# Designing an antibody against a bacterial addiction module antitoxin

Our target is a bacterial addiction module antitoxin: MSYNIHLTQSFKQSVKRLGKRYRHVKDDVSKVIESLAHTPTAGALIPGSAGVRKLRVNNSDMAKGKSSGYRLLYLMSDSPDSKLYLLLLYAKSDQTDVTKRDLDELIEALKTETAVTDTQGDAPSEGSPTITKTPE

Here is the starting antibody Fv, with each chain numbered sequentially: VH: DVQLKQSGPGLVQPSQSLSITCTVSGFSLTDYSVHWVRQSPGKGLEWLGVIRRSGNTYYNAAFISRLTISKDNSKSQVFFKMNSLQANDTGIYYCGRSQFSTGMDYWGQGTSVTVSS VL: DIQMTQTTSSLSASLGDRVTISCRASQDVSNNMNWYQQKPDGTVKLLIYYTTILHSGVPSRFSGSGSGTDYSLTISNLEQEDIATYFCQQVGDYSDTFGGGTKLEIK

Predicted starting complex, target first:
């Protein structure tokens, strides 16, 4: 079964930002997106992230090795529509990992984005996770 | 051009409330978080809190009982309100935009606040 | 509560010098470290985030390094416009703290 790909605003912004430095970032990502839709578990689960996965993406603008690729963060949703939400793309050379705070912000943005889509004003629906974080 | 412009009073009586409006331009509050920090001679820079693009707020634990941050996305305005000011709240208060943990890349001009004792 | 210490509060150097400003965290901050420049007129600019990544438009003479609890900002080939106070910032899950600042002056 093929999953439906959803490009989040955070993902689109990250690709646009990387595109200022890497001319072929859109081509590199596109090769992976088609494959990922058929193999949604290809990325490794990030511990403590509520299901966010991390997948290596080749950076064709880099001269060298596996330590110079991109990392794609995404989230699987099996119900009701079998969706893959692409959350963020970052260059490994820019950062080794993402912080818990970054992951929480990505999930917050996703909930807001999907709540607007799900609540088109025609019918009540419970389409978004409702997690609110207030500093302790 | 990205700008954050701050308004609000410079002199506040003890026990009164401080209100500052940060009006942003060149970006959308649905795409960026806005942080608040203050700078004082005795304590340097202190992070006070954040309102994220989602509208969720997070506060420094020392201020959570008296600080409220809110926004109006359509007006491009972020509102800062802190109650029960005392003399040690004297300082310069800044708003700044951020995305994720990448820091505050643009800052407002600062609002100088004096709490007379 | 994580404390950030910049033990050097004031530093004097000559134009063209290489200057290093240190910042120490009270515990491991896992490279979640940013650096800011505050000019004498009060304007603040982000220089570096995630310990080593130069913010857009920042001159390449600025660099950041460190890990664990020990971090530094280096300015190579010091210029007149680099007169400022420099602050480190750790970014925790829900707790941010700044160093006390290092004022840089040109002799």
């Amino acid at each position: 079964m093929s999953y439906n790909i959803h490009l989040t605003q955070s993902f689109k912004q990250s690709v646009k930002r990387l595109g200022k430095r890497y001319r072929h970032v859109k081509d590199d990502v596109s090769k992976v997106i088609e494959s990922l839709a058929h193999t949604p578990t290809a990325g490794a689960l990030i511990p403590g992230s509520a299901g966010v996965r991390k997948l290596r993406v080749n950076n064709s603008d880099m001269a060298k090795g596996k330590s110079s690729g991109y990392r794609l963060l995404y989230l699987m949703s099996d119900s009701p529509d079998s969706k893959l939400y692409l959350l963020l793309l970052y260059a490994k050379s820019d950062q080794t990992d993402v912080t818990k705070r970054d992951l929480d912000e990505l999930i917050e943005a996703l909930k807001t984005e999907t709540a607007v889509t799900d609540t088109q004003g025609d019918a009540p629906s419970e389409g978004s996770p409702t997690i609110t974080k207030t500093p302790e | 051009d990205v700008q954050l412009k701050q308004s609000g009073p410079g002199l506040v009586q003890p026990s009164q409330s401080l209100s500052i409006t940060c009006t942003v331009s060149g970006f959308s509050l649905t795409d960026y978080s806005v942080h608040w920090v203050r700078q004082s001679p005795g304590k340097g820079l202190e992070w006070l809190g954040v309102i994220r693009r989602s509208g969720n707020t997070y506060y420094n634990a020392a201020f959570i009982s008296r600080l409220t941050i809110s926004k109006d996305n359509s007006k491009s305005q972020v509102f800062f309100k802190m109650n029960s000011l005392q003399a040690n709240d004297t300082g310069i208060y800044y708003c700044g935009r951020s995305q994720f943990s990448t820091g505050m890349d643009y800052w407002g001009q600062g609002t100088s606040v004096t709490v007379s004792s | 509560d994580i404390q950030m210490t910049q033990t050097t509060s004031s530093l004097s150097a000559s134009l063209g010098d290489r200057v290093t400003i240190s910042c120490r965290a009270s515990q491991d901050v896992s490279n979640n470290m940013n650096w800011y420049q505050q000019k004498p007129d009060g304007t603040v600019k982000l220089l570096i985030y995630y310990t080593t990544i130069l913010h857009s438009g920042v001159p390449s003479r600025f660099s950041g390094s460190g890990s664990g609890t020990d971090y530094s900002l280096t300015i190579s080939n010091l210029e007149q416009e680099d007169i400022a106070t420099y602050f480190c910032q750790q970014v925790g899950d829900y707790s941010d703290t700044f160093g006390g600042g290092t004022k840089l002056e040109i002799k």

Every structure and binding change here is a computer prediction, with nothing measured at the bench.

## 1. Light G92H and D93P

We begin in CDR-L3 with light G92H and D93P, and predicted binding is far weaker. In the parent, our starting antibody, the light Gly92 backbone hydrogen-bonds to target Arg101, while light Asp93 grazes target Lys100 and Arg101. The variant has no reliable pose. Losing glycine or adding proline could each distort the loop, so we keep the parent.

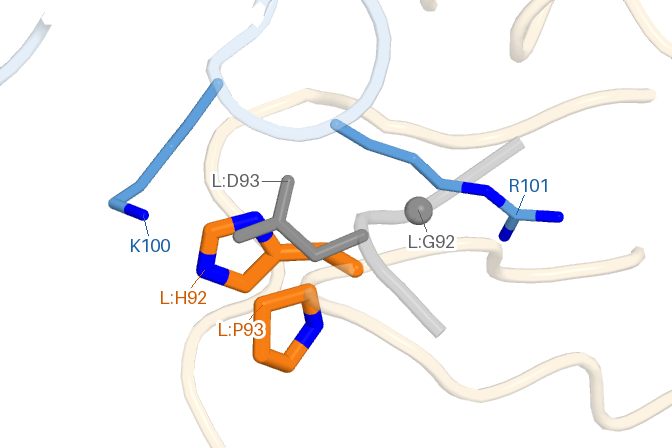
Light G92H and D93P near target Lys100 and Arg101, with old side chains gray, new ones orange and target residues blue. Here and below, any dashes link polar atoms that lie close in one sampled model; the description keeps to bonds found in a majority of the models.

## 2. Light N32S

Light N32S, in CDR-L1, comes out ahead in the prediction. Asparagine and serine both only brush target Thr99, so the contacts don't explain the gain. This design becomes the parent.

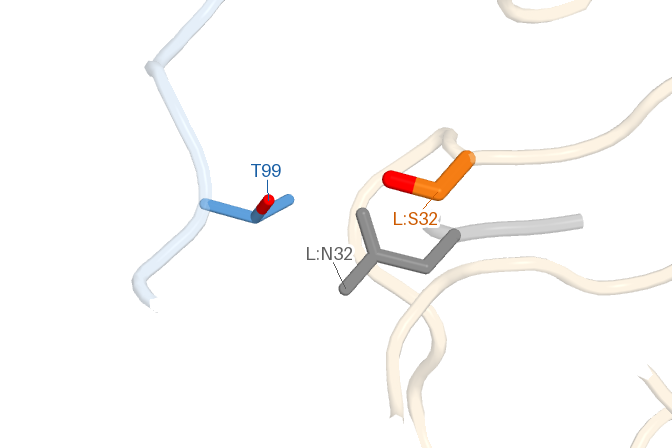
Light N32S beside target Thr99.

## 3. Heavy R53M

In CDR-H2, heavy R53M is expected to reduce affinity. The arginine hydrogen-bonds to target Ser10, forms a salt bridge with Glu105 and rests against Ala109. Methionine merely skims the latter pair, and the backbones of light Val91 and Asp93 lose their bonds to target Arg101. This spot probably needs a charged, polar tip, so arginine stays.

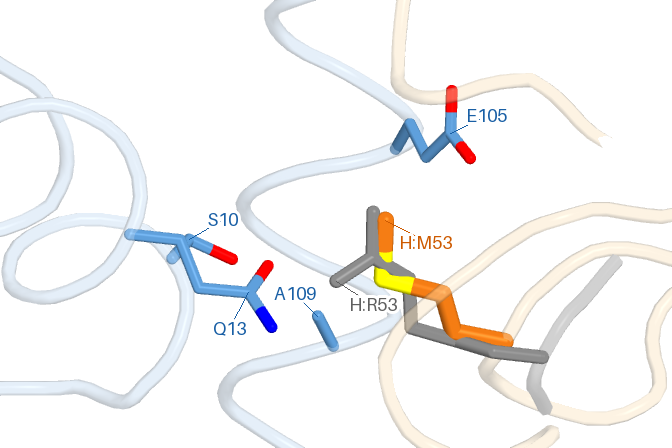
Heavy R53M with target Ser10, Gln13, Glu105 and Ala109.

## 4. Heavy N56L and light S32A

Pair heavy N56L with light S32A, and predicted affinity is lower. Heavy Asn56, in CDR-H2, lies against target Glu108 and hydrogen-bonds to it; leucine keeps only the packing. Light Ala32 grazes target Thr99 just as serine does. The missing bond is the likelier cause, though this design can't separate the swaps. We keep neither.

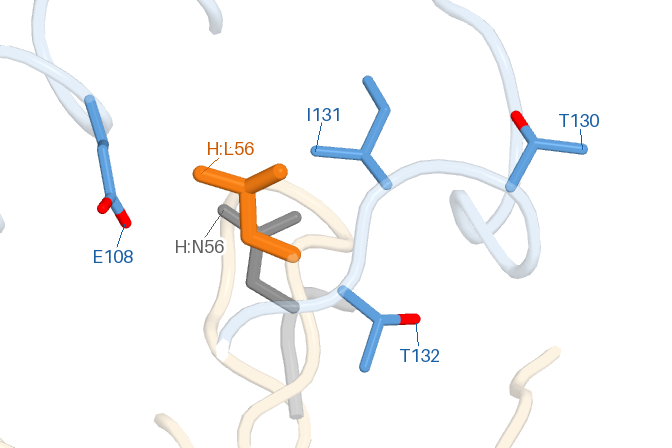
Heavy N56L near target Glu108.

## 5. Heavy S54Q

Heavy S54Q brings a large predicted loss. This CDR-H2 serine also hydrogen-bonds to target Glu108, and with glutamine the model finds no convincing pose. Glutamine can donate a hydrogen bond too, so perhaps it is simply too long. We hold on to serine.

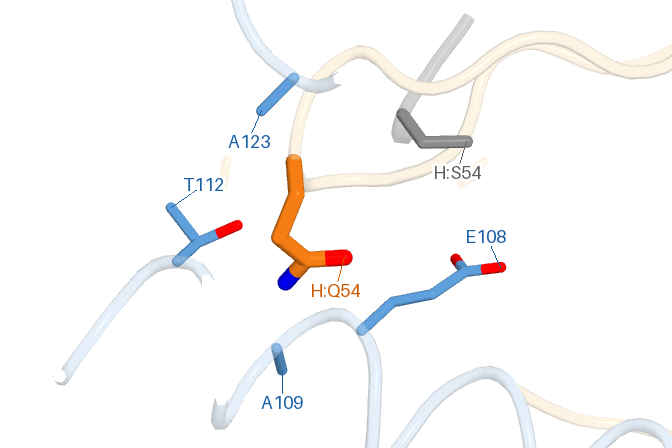
Heavy S54Q near target Glu108, Ala109 and Thr112.

## 6. Heavy Y58E

With heavy Y58E, still in CDR-H2, the design falls far behind in the prediction. Tyrosine offers target Glu108 another hydrogen bond, whereas the variant has no dependable pose. We have removed a donor and brought a negative charge toward a glutamate, which plausibly repels it. The parent stands.

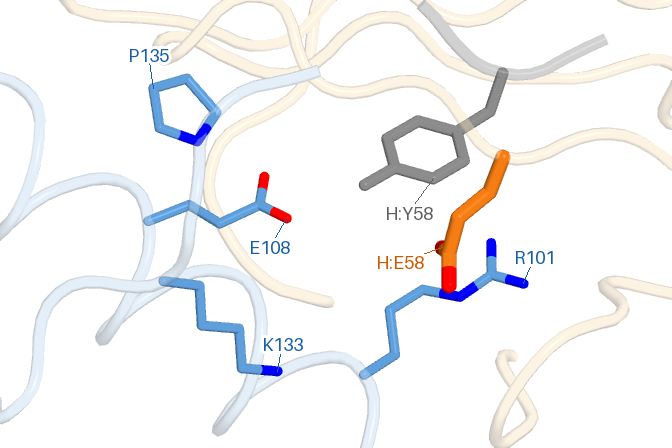
Heavy Y58E with target Arg101, Glu108 and Lys133.

## 7. Heavy S101Y

Now to CDR-H3, where heavy S101Y makes predicted binding much weaker. Serine hydrogen-bonds to target Asp102 through both side chain and backbone. Tyrosine gives that up and leans on target Leu88; the pose shifts, and the heavy Phe100 backbone loses its bond to target Glu105. The ring seems too bulky for this polar site, and we drop it.

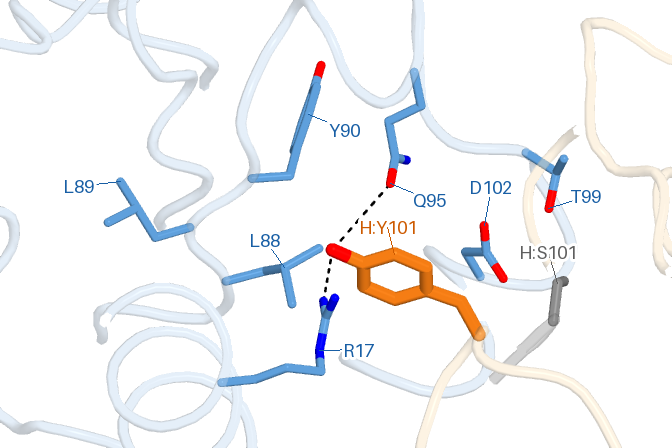
Heavy S101Y with target Leu88, Tyr90, Thr99 and Asp102.

## 8. Heavy N56L

What about heavy N56L alone? It comes out behind in the prediction. Again leucine touches target Glu108 without a hydrogen bond, and new packing between light Tyr94 and target Lys133 doesn't compensate. So this swap is enough to cause a loss, probably because the carboxylate wants a donor. Asparagine stays.

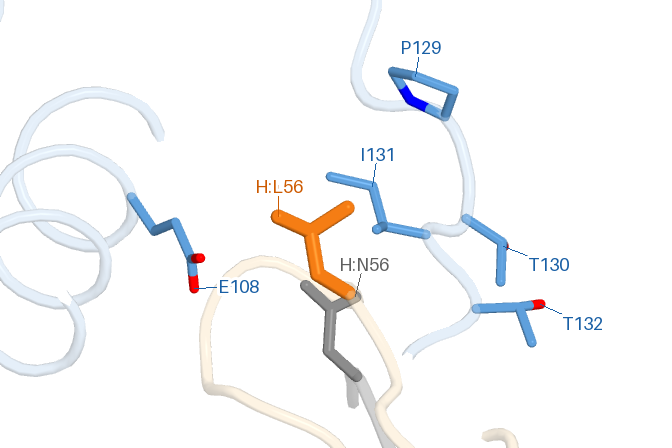
Heavy N56L with target Glu108 and the stretch from Pro129 to Thr132.

## 9. Light V91Y

Light V91Y, in CDR-L3, is expected to reduce affinity sharply. The valine backbone hydrogen-bonds to target Arg101, which tyrosine hardly reaches. The pose moves, and heavy Phe100 again loses its backbone bond to target Glu105. Notice that a side chain can cost a backbone contact, presumably by crowding the loop out of place. We keep valine.

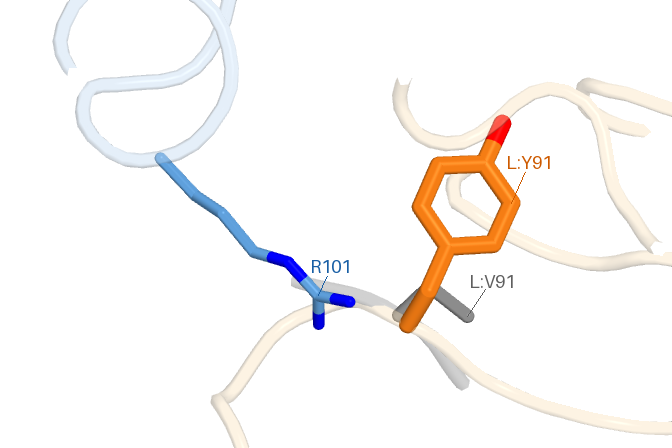
Light V91Y beside target Arg101.

## 10. Light D93L

For light D93L, predicted affinity is higher. Leucine retains the backbone bond to target Arg101 and adds packing against Lys100 and Asp104. Plausibly it covers their carbon stems while removing a negative charge near Asp104.

The pose also shifts. Heavy Arg52 gains a salt bridge to target Asp104, and heavy Ser101 bonds to target Thr99 and presses against Arg101. Meanwhile hydrogen bonds break from heavy Ser33, heavy Gln99 and light Val91 to target Glu105, Gln13 and Arg101, respectively. The gain may reflect this whole trade, and we have a new parent.

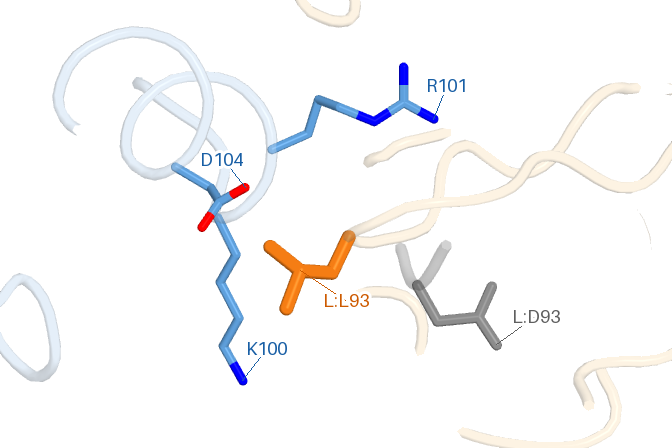
Light D93L with target Lys100, Arg101 and Asp104.

## 11. Heavy F100L and light I53K

Together, heavy F100L and light I53K give a predicted gain. In CDR-H3, leucine fills the same patch as phenylalanine, against target Leu88, Asp102, Glu105 and Leu106. In CDR-L2, isoleucine sits against target Gln95 and Thr96, while lysine lies along Asp94 and Gln95 and hydrogen-bonds to the Ser93 backbone. Light Leu93 loses its backbone bond to target Arg101. Lysine looks well suited to that polar, acidic stretch, but we can't divide the credit. Both swaps go forward.

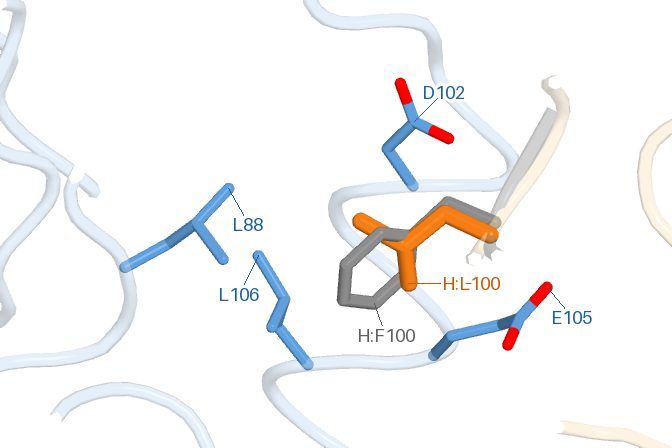
Heavy F100L with target Leu88, Asp102, Glu105 and Leu106.

## 12. Heavy D31E, heavy Y58F and light Y94D

We combine heavy D31E, heavy Y58F and light Y94D, and predicted affinity drops steeply, with no trustworthy pose. In the parent, heavy Asp31 of CDR-H1 touches target Gln13 and forms a salt bridge with Arg17. Heavy Tyr58 bonds to target Glu108 through a hydroxyl that phenylalanine lacks. Light Tyr94 rests on target Asp104, where aspartate could be repelled. Any of these might contribute, and we discard them all.

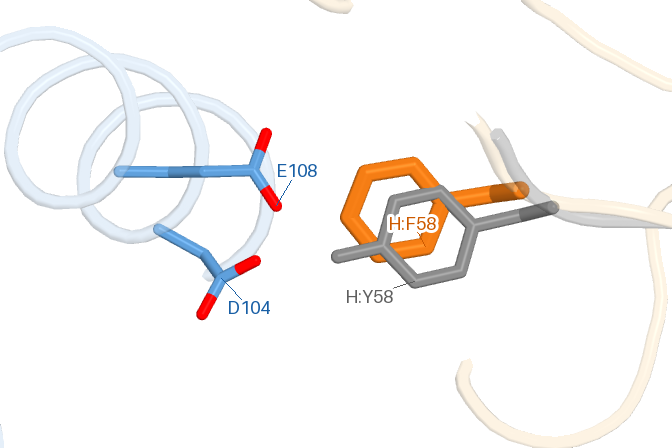
Heavy Y58F near target Asp104 and Glu108.

## 13. Heavy D31E and light Y49R

Heavy D31E with light Y49R leaves predicted binding about level. Heavy Glu31 still touches target Gln13 but loses the salt bridge to Arg17. In the framework, light Arg49 bonds to the target Asp94 backbone just as tyrosine does, and light Leu93 regains its bond to target Arg101. Effects may cancel, but D31E now looks a less likely cause of the previous loss. The parent is unchanged.

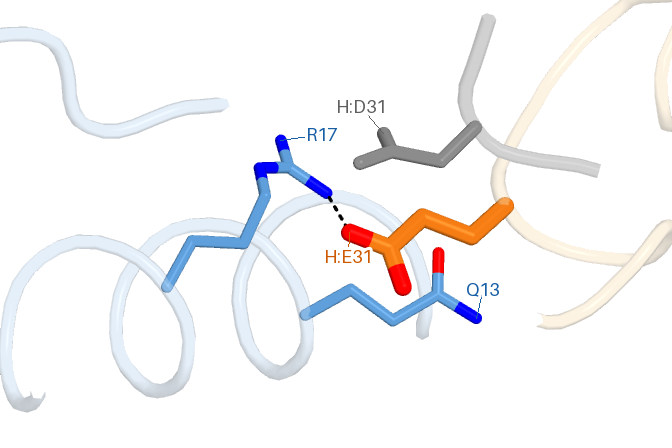
Heavy D31E with target Gln13 and Arg17.

## 14. Heavy T102D

Heavy T102D lands far behind in the prediction. This CDR-H3 threonine has no consistent target contact, yet with aspartate no credible pose emerges. Lost contacts can't explain that. Perhaps the charge clashes with the target's acidic stretch around Asp94 and Asp97, or disturbs the antibody loop. We reject the swap.

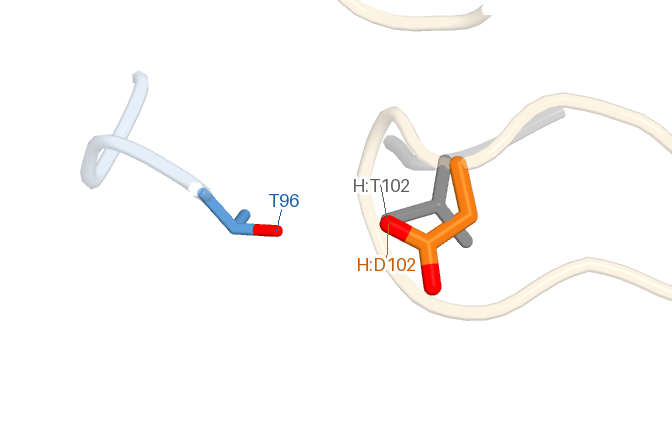
Heavy T102D near target Thr96.

## 15. Light Y50S, L93I and Y94F

With light Y50S, L93I and Y94F, predicted binding is far weaker. In the parent, light Tyr50 of CDR-L2 lies against target Thr99, light Leu93 against Lys100 and Asp104, and light Tyr94 against Asp104. The variant's pose is too uncertain to read. Serine removes a ring and isoleucine branches closer to the backbone, so packing may suffer, but no swap is isolated. None is kept.

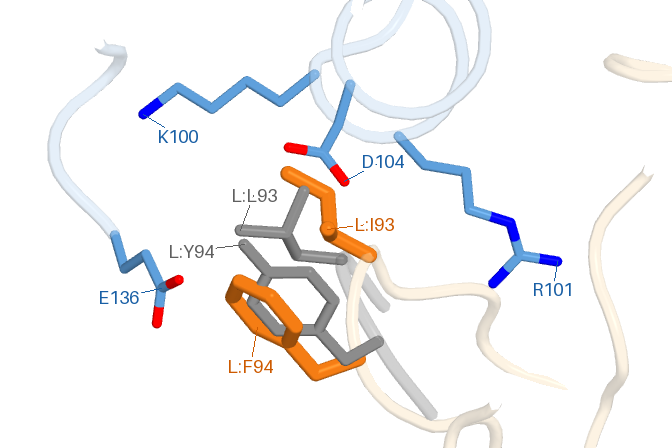
Light L93I and Y94F near target Lys100, Arg101 and Asp104.

## 16. Heavy T102R, light Y94S and light S95T

Heavy T102R, light Y94S and light S95T are together expected to enhance affinity. Heavy Arg102 hydrogen-bonds to target Gln95, where threonine had no steady partner. Light Ser94 gives up tyrosine's packing on target Asp104 and just brushes Arg101. Light Thr95 makes a backbone bond to that arginine, which serine only grazed. Light Leu93 also recovers its bond there, and heavy Ser101 settles against target Thr99. The contrast with T102D suggests a charge preference, but the credit is shared, and all three swaps stay.

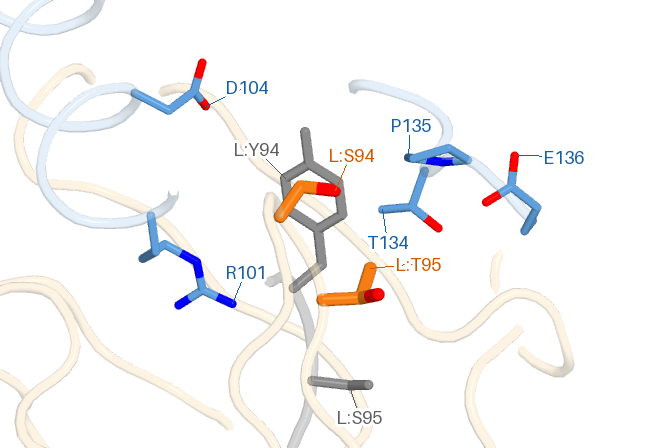
Light Y94S and S95T near target Arg101 and Asp104.

## What the predictions favor

Design 16 is our best overall, far ahead of the start in predicted binding and with a confidently modelled interface. It carries heavy F100L and T102R, and light N32S, I53K, D93L, Y94S and S95T.

Here is its sequence: VH: DVQLKQSGPGLVQPSQSLSITCTVSGFSLTDYSVHWVRQSPGKGLEWLGVIRRSGNTYYNAAFISRLTISKDNSKSQVFFKMNSLQANDTGIYYCGRSQLSRGMDYWGQGTSVTVSS VL: DIQMTQTTSSLSASLGDRVTISCRASQDVSNSMNWYQQKPDGTVKLLIYYTTKLHSGVPSRFSGSGSGTDYSLTISNLEQEDIATYFCQQVGLSTDTFGGGTKLEIK

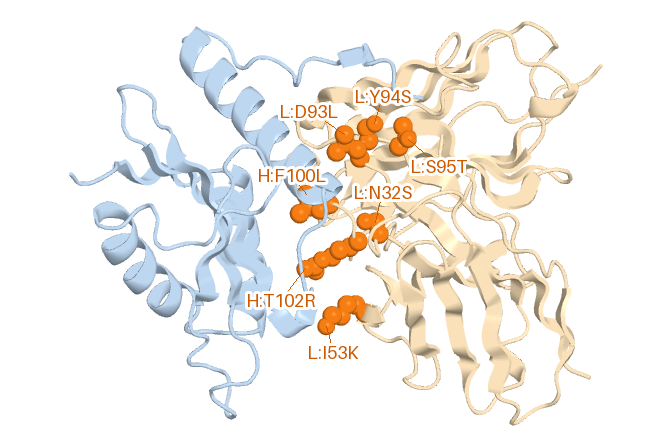
The final complex, with the target pale blue, the antibody pale orange and side chains that differ from the start as orange spheres.

So what does this target want? The predictions center on its helix from Lys100 to Ala109. They favor hydrogen-bond donors around target Glu108, from heavy Ser54, Asn56 and Tyr58, with heavy Arg52 bridging Asp104 and Glu108 and heavy Arg53 reaching Ser10. Heavy position 101 suits a small polar residue facing target Asp102, and heavy 100 a hydrophobe against Leu88 and Leu106.

Target Arg101 is held by the CDR-L3 backbone and a salt bridge from light Asp96, with leucine favored at light 93. Along target Ser93 to Gln95, long basic side chains at light 53 and heavy 102 appear welcome, though each arrives with other swaps.

The predictions argue against extra bulk at heavy 54, heavy 101 and light 91, against acids at heavy 58 and 102, and against trading the polar groups at heavy 53 and 56 for greasy ones.